Mutating a minibinder against a DUF2190 family protein

The target is a DUF2190 family protein from Pseudomonadaceae.

Target sequence: MKTFIQNGDVITVPAPAGGTVSGKLYKVGAIVGVAATSEAAGDPVALKTTGVFELTKTSAQAWAVGDLAYMNPASGILSNASATGLVLVGAVTEVAANPSAVGRVRLNGVSAPAAAS

Starting binder: SPIRRVLEGEFDIRDQAFLDALNKELQARYGGTLKGHDRVIALNERIAAAFQRNDKAEVIRLVREFLQ

Here is the predicted structure of the unmutated complex.
Amino acid sequence: MKTFIQNGDVITVPAPAGGTVSGKLYKVGAIVGVAATSEAAGDPVALKTTGVFELTKTSAQAWAVGDLAYMNPASGILSNASATGLVLVGAVTEVAANPSAVGRVRLNGVSAPAAAS
Amino acid sequence: SPIRRVLEGEFDIRDQAFLDALNKELQARYGGTLKGHDRVIALNERIAAAFQRNDKAEVIRLVREFLQ
């Protein structure tokens, strides 16, 4: 197939401002994924854009399976509550208690603006 | 409403389902902007800590202070 380039699960992008830390969630434009490595800002980094990841969540927030997961683009911290300025990045795959430090999210790979609540 | 019930002390400090409902109402009413969302997150962290300590009076105080 002439139009196929690669499977797209891992996308190499310039590391965002502040660089990357391996295992953390990042947004570069609309692409959202988990950094495979720690890189300086502007250096190439592989983002894993598909899969289920255990990621930092808002601690005092109970998650249910099927909740939408929203990223604060400044902190990378996930919330199941929509607000203007957050970005939709995936859906919750496992119950997480209030409080809990991490939750499990299946990534969309492409972010979208959160709807105003 | 969970918020009204907190202000009137009409809740059980061990009721996890009530805590979750209170968190949702606060987020829905006050968390629609990024600043509001962050304010509610900070409040809900203090409420969760108070629930863990069985500190009902602190929950009431926190919600009253937030609503001023």

All structures and binding effects here are predicted by computation, not measured.

1. Problem: The starting binder is our first template, the design to beat. Where does its G31->R, N44->F mutant stand on binding? Solution: Far behind, by prediction. In the template, loop residue G31 grazes the target's S82, A83 and S117, and N44 in helix 3 grazes its A60. The mutant has no reliable bound model, and neither mutation can be blamed separately.

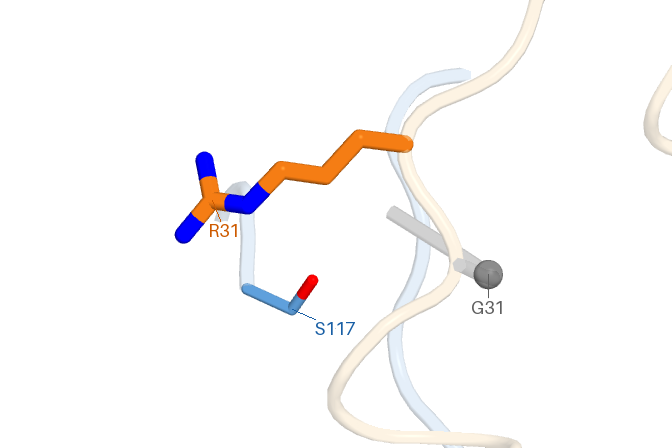
G31->R overlaid on the template's pose near target S117, with the old residue gray, the new orange and the target blue. These views use one predicted model apiece and draw its polar contacts as dashes; the text counts only contacts that most of the models share.

2. Problem: Would L34->M, in helix 3, bind more weakly than the template, or more strongly? Solution: More strongly, the prediction says. M34 keeps leucine's backbone hydrogen bond with target T84 and its packing against L86, and adds target G85. The flexible, unbranched chain probably fits this loop better. This mutant becomes the template.

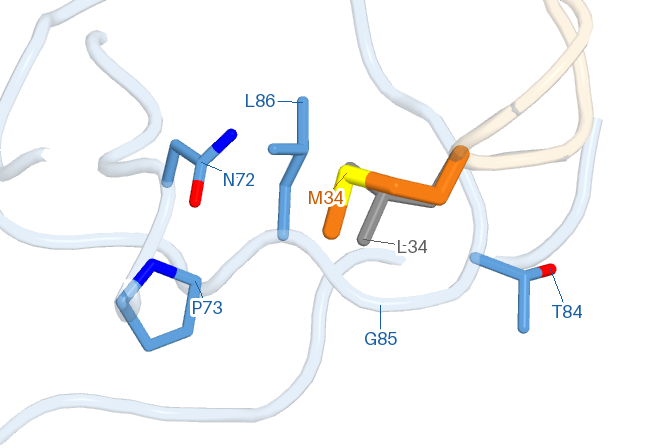
L34->M with target T84, G85 and L86.

3. Problem: How does I41->Y stack up against the template? Solution: Far behind it in predicted binding. I41, in helix 3, rests against target T58, whereas tyrosine yields no dependable complex. Its ring may be too bulky here.

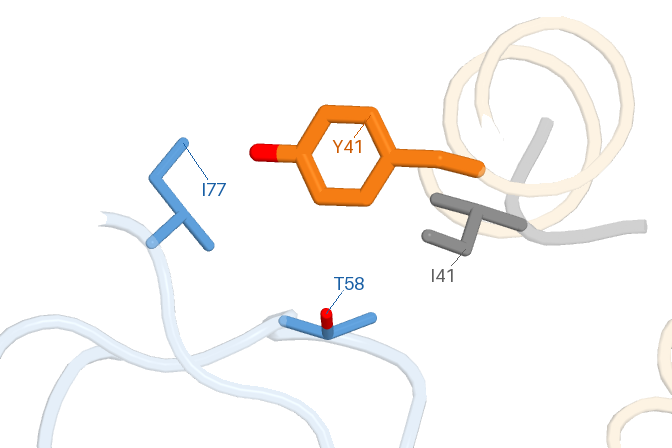
I41->Y with target T58 and I77.

4. Problem: Where does D20->L, in helix 2, stand relative to the template? Solution: Far behind, as modelled. D20 only brushes target A62 and N98, yet with leucine the binder cannot be placed with confidence. A greasy side chain may be a poor neighbour for that asparagine's amide.

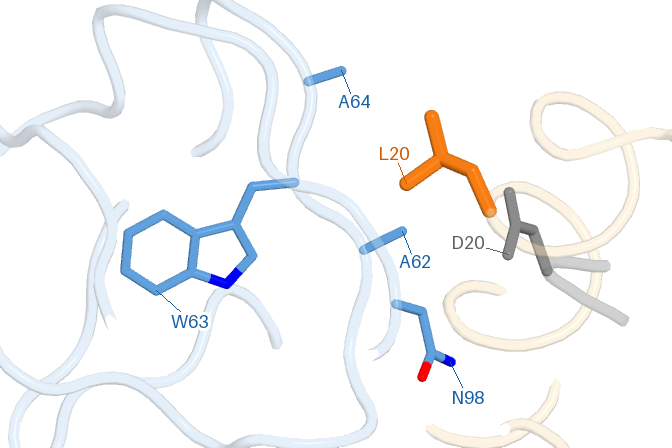
D20->L with target A62, W63, A64 and N98.

5. Problem: Would Q16->Y weaken binding or strengthen it? Solution: Weaken it, by prediction. Q16, in helix 2, hydrogen-bonds to the backbone of target N98, a residue that tyrosine merely skims. Binder Q52 gains packing against target P99, apparently too little to repay the lost bond.

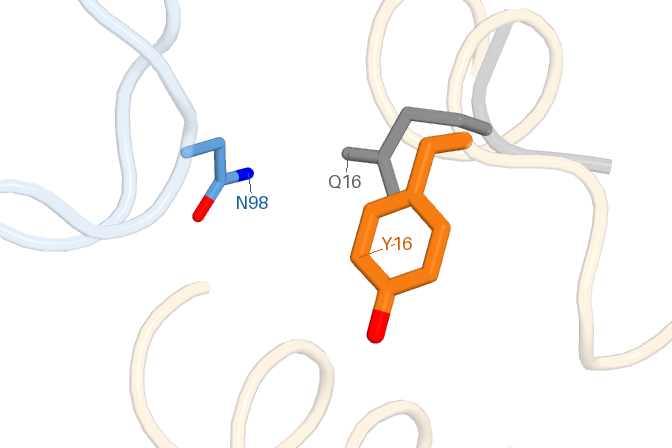
Q16->Y with target N98.

6. Problem: How does M34->D compare with the template? Solution: It is computed to fall far behind. M34 lies against target G85 and L86, and aspartate leaves no credible bound arrangement. A short, charged group is probably costly to bury on this nonpolar patch.

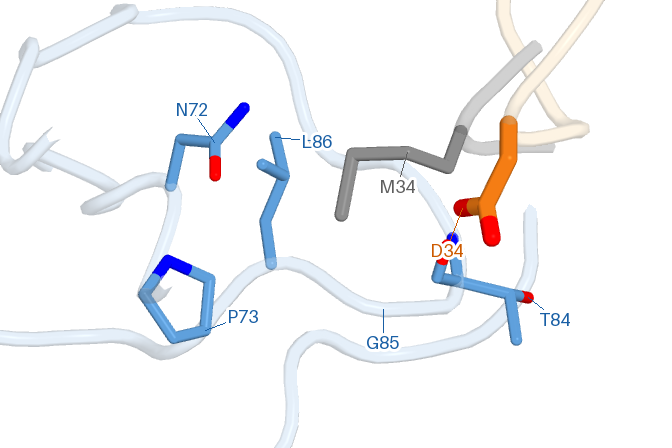
M34->D overlaid on the template's pose, with target T84, G85 and L86.

7. Problem: Where does I41->L place the binder? Solution: Far behind the template in predicted binding. Isoleucine's contact with target T58 gives way to an uncertain pose. Leucine is the same size, so taken with tyrosine, it suggests that isoleucine's shape, branched near the backbone, matters.

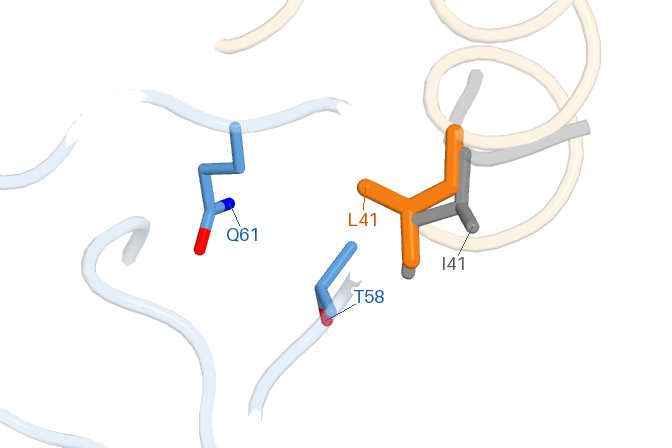
I41->L with target T58 and Q61.

8. Problem: Would D20->N together with D38->E bind more weakly or more strongly? Solution: Much more strongly, as modelled. N20 brushes target A62 and N98 just as D20 does. In helix 3, D38 hardly reaches target N72, but the longer E38 hydrogen-bonds to it, and binder H37 gains packing against target A81. The contacts point to E38, though this pair alone cannot settle the credit. Both mutations enter the template.

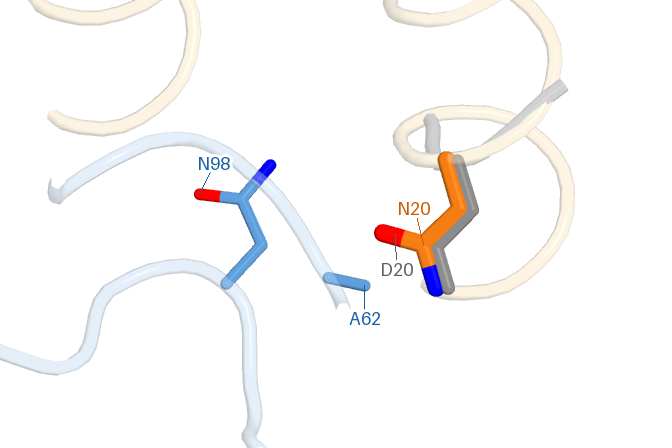
D20->N with target A62 and N98.

9. Problem: How does N20->D with Q52->N stack up? Solution: Behind the template, by prediction. Position 20 keeps its faint contacts, while shortening Q52, in helix 3, removes its packing against target P99. Lost reach is a plausible cause, but the mutations come together.

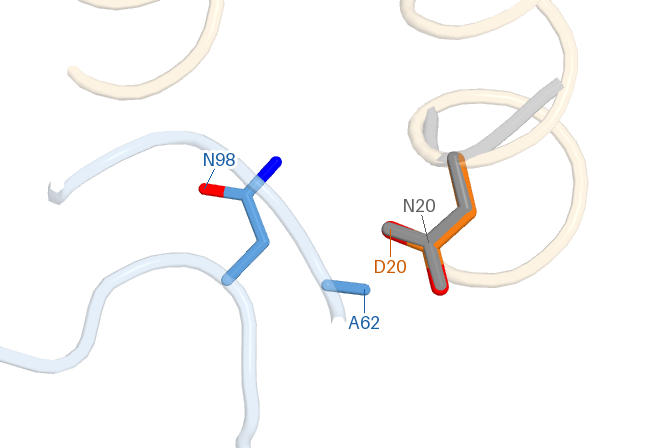
N20->D with target A62 and N98.

10. Problem: Where does M34->N with N44->G stand? Solution: Far behind the template, as computed. No trustworthy complex emerges. Asparagine may cover target G85 and L86 less well than methionine, and glycine may loosen helix 3 near target A60. Either could be responsible.

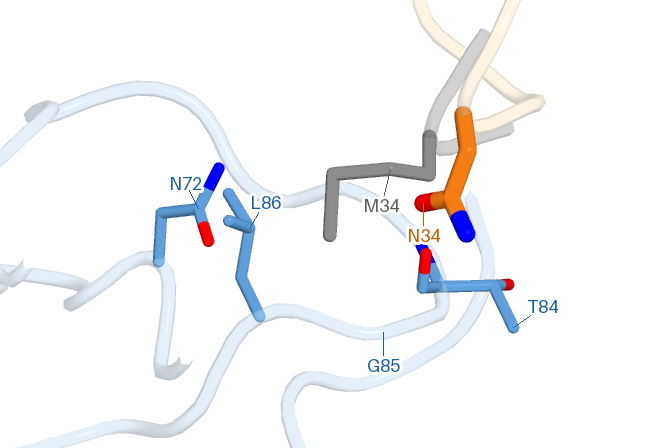
M34->N overlaid on the template's pose, with target N72, T84, G85 and L86.

11. Problem: Would H37->Q, in helix 3, loosen binding or tighten it? Solution: It is expected to loosen it. H37 sits against target A81, A83 and L86. Glutamine keeps the A83 contact and hydrogen-bonds to the target's S79 and A81 backbone, but gives up L86. The ring's packing seems worth more than these bonds.

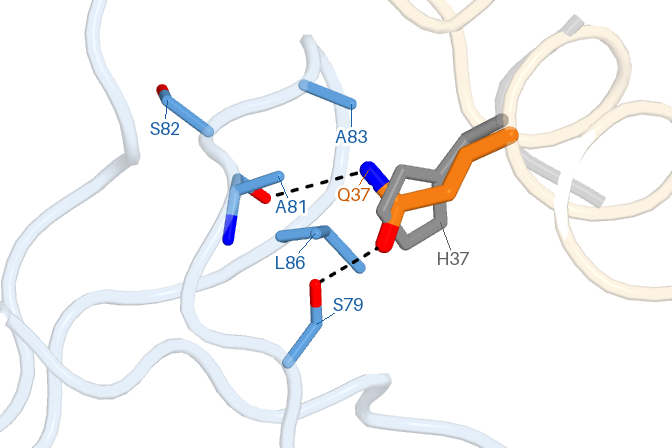
H37->Q with target S79, A81, A83 and L86.

12. Problem: How does E38->A fare against the template? Solution: Far behind it in modelled binding. Alanine cannot make glutamate's hydrogen bond to target N72, and the mutant finds no convincing placement. That bond looks like an anchor.

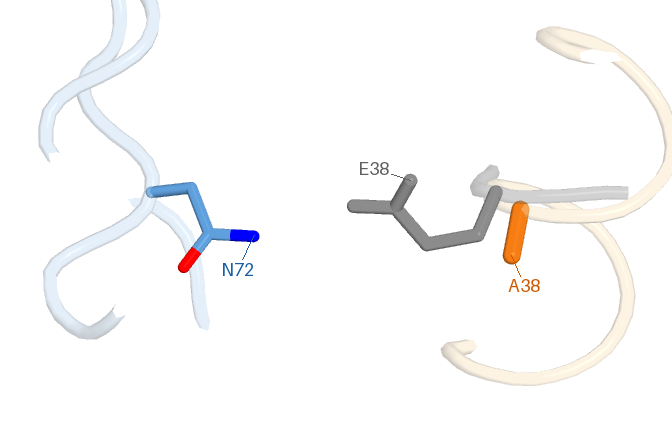
E38->A overlaid on the template's pose, with target N72.

13. Problem: Where does N20->D stand on its own? Solution: Roughly level with the template, by prediction. D20 packs against target A62, which N20 only grazes, and binder N23 gains a hydrogen bond to target N98. The template keeps N20. With this exchange about neutral, D38->E probably explains the gain in mutant 8, and Q52->N the loss in mutant 9.

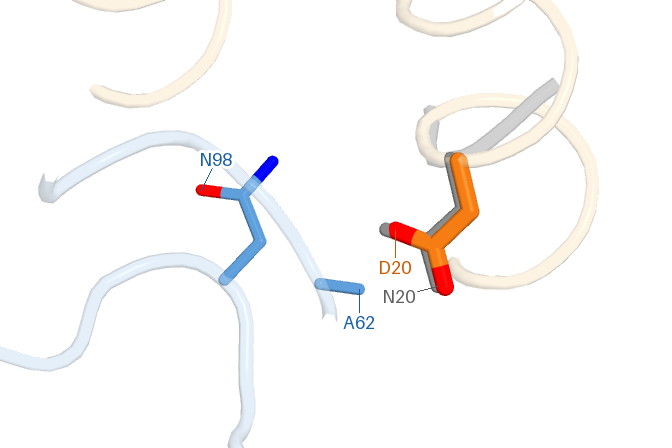
N20->D with target A62 and N98.

14. Problem: Would M34->W bind more weakly or more strongly? Solution: More weakly, as computed. Tryptophan lies against target N72, P73 and G85, but loses methionine's L86 packing and backbone hydrogen bond with T84. The large, rigid ring probably shifts the binder's backbone away from that loop.

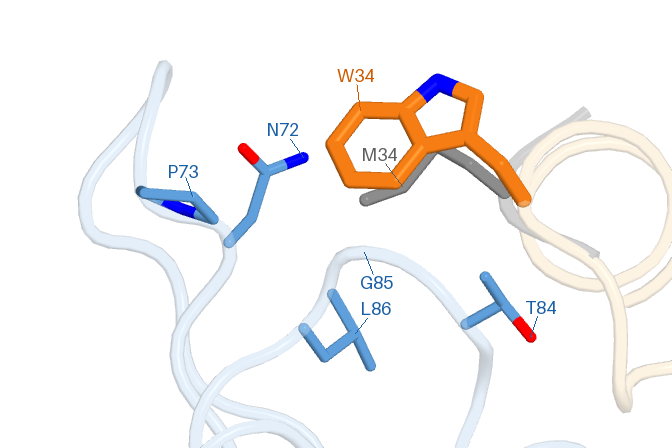
M34->W with target N72, P73, T84, G85 and L86.

15. Problem: How does Q16->N with E38->R stack up? Solution: Far behind the template, by prediction. Q16 bonds to the backbone of target N98 and E38 to target N72, whereas the mutant has no reliable pose. Asparagine may fall short, and arginine reverses the charge and adds bulk, but their effects cannot be separated.

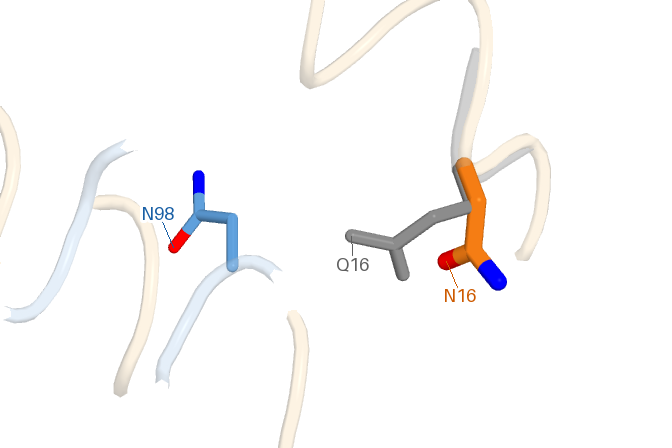
Q16->N overlaid on the template's pose, with target N98.

16. Problem: Where does N20->S stand relative to the template? Solution: Far behind in predicted binding. Serine still grazes target A62 but no longer N98, and binder Q16 loses its bond to that residue's backbone. Given the leucine and aspartate results, position 20 seems to need a polar group of about asparagine's size to keep helix 2 seated.

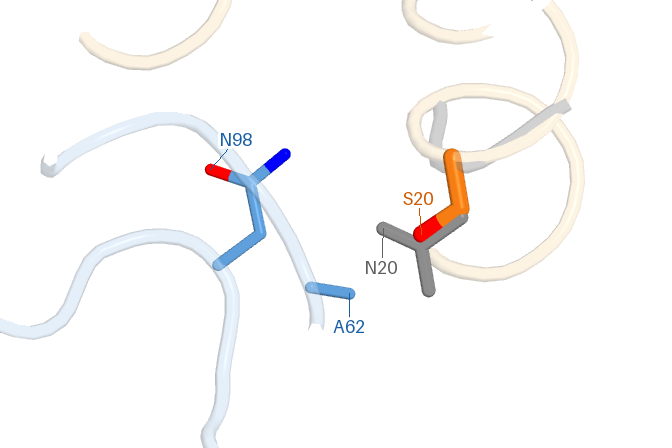
N20->S with target A62 and N98.

17. Problem: Would A48->N, in helix 3, weaken binding or strengthen it? Solution: Weaken it greatly, as modelled. A48 lightly touches target A60 and N98, and asparagine leaves the complex in doubt. Its amide may be buried without a suitable partner.

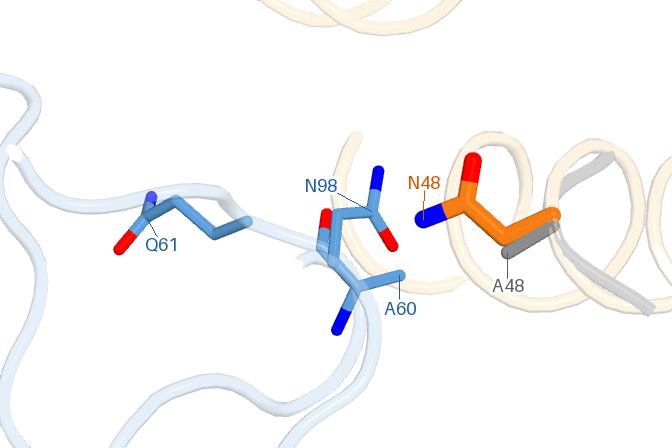
A48->N overlaid on the template's pose, with target A60, Q61 and N98.

18. Problem: How does A48->V compare with the template? Solution: Ahead of it, by prediction. Valine turns alanine's light touch into packing against target A60 and P99, probably filling a small nonpolar gap. Binder E45 loses its packing against A60, while binder N20 and N23 gain hydrogen bonds to target N98. This mutant becomes the template.

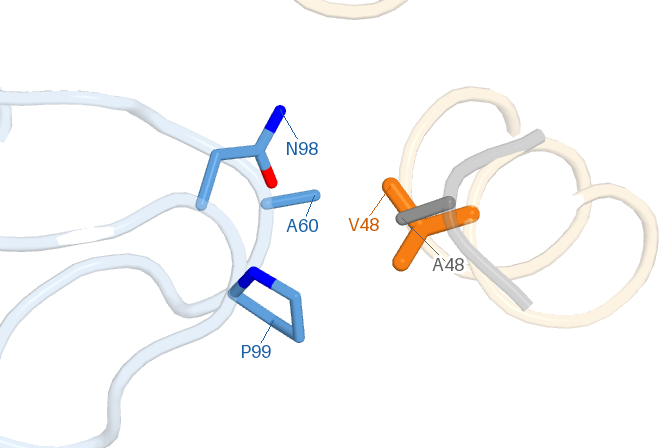
A48->V with target A60, N98 and P99.

The best design overall carries D20->N, L34->M, D38->E and A48->V. It is predicted to bind far better than the start, with a confidently modelled interface.

Final binder: SPIRRVLEGEFDIRDQAFLNALNKELQARYGGTMKGHERVIALNERIVAAFQRNDKAEVIRLVREFLQ

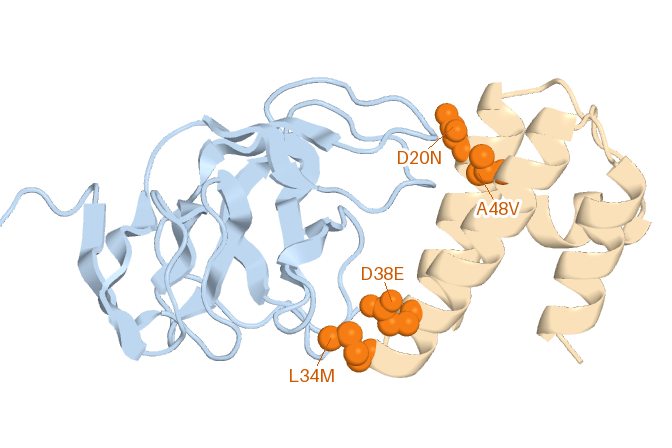
The final complex, with the target pale blue, the binder pale orange and side chains that differ from the start as orange spheres.

What, then, does this target want? Along binder helix 2, the predictions favor polar side chains around target N98: Q16 reaching its backbone, asparagine or aspartate at position 20, and N23. Binder Q27 rests against target A81, and binder G32 bonds backbone to backbone with target T84, although these positions, like N23, are untested.

Along helix 3, they favor closely fitted packing: flexible methionine at 34 against target N72, G85 and L86, with its backbone bonded to T84; histidine at 37 against target A83 and L86; isoleucine at 41 against target T58; and valine at 48 against target A60 and P99. Position 38 does best with glutamate, long enough to hydrogen-bond to target N72. Q52 seems worth keeping, though it is not among the final design's main contacts.

The predictions argue against tyrosine at 16, leucine or serine at 20, aspartate or tryptophan at 34, glutamine at 37, alanine at 38 and asparagine at 48. At 41 they disfavor both bulky tyrosine and the closely related leucine, so shape appears to count as well as chemical class.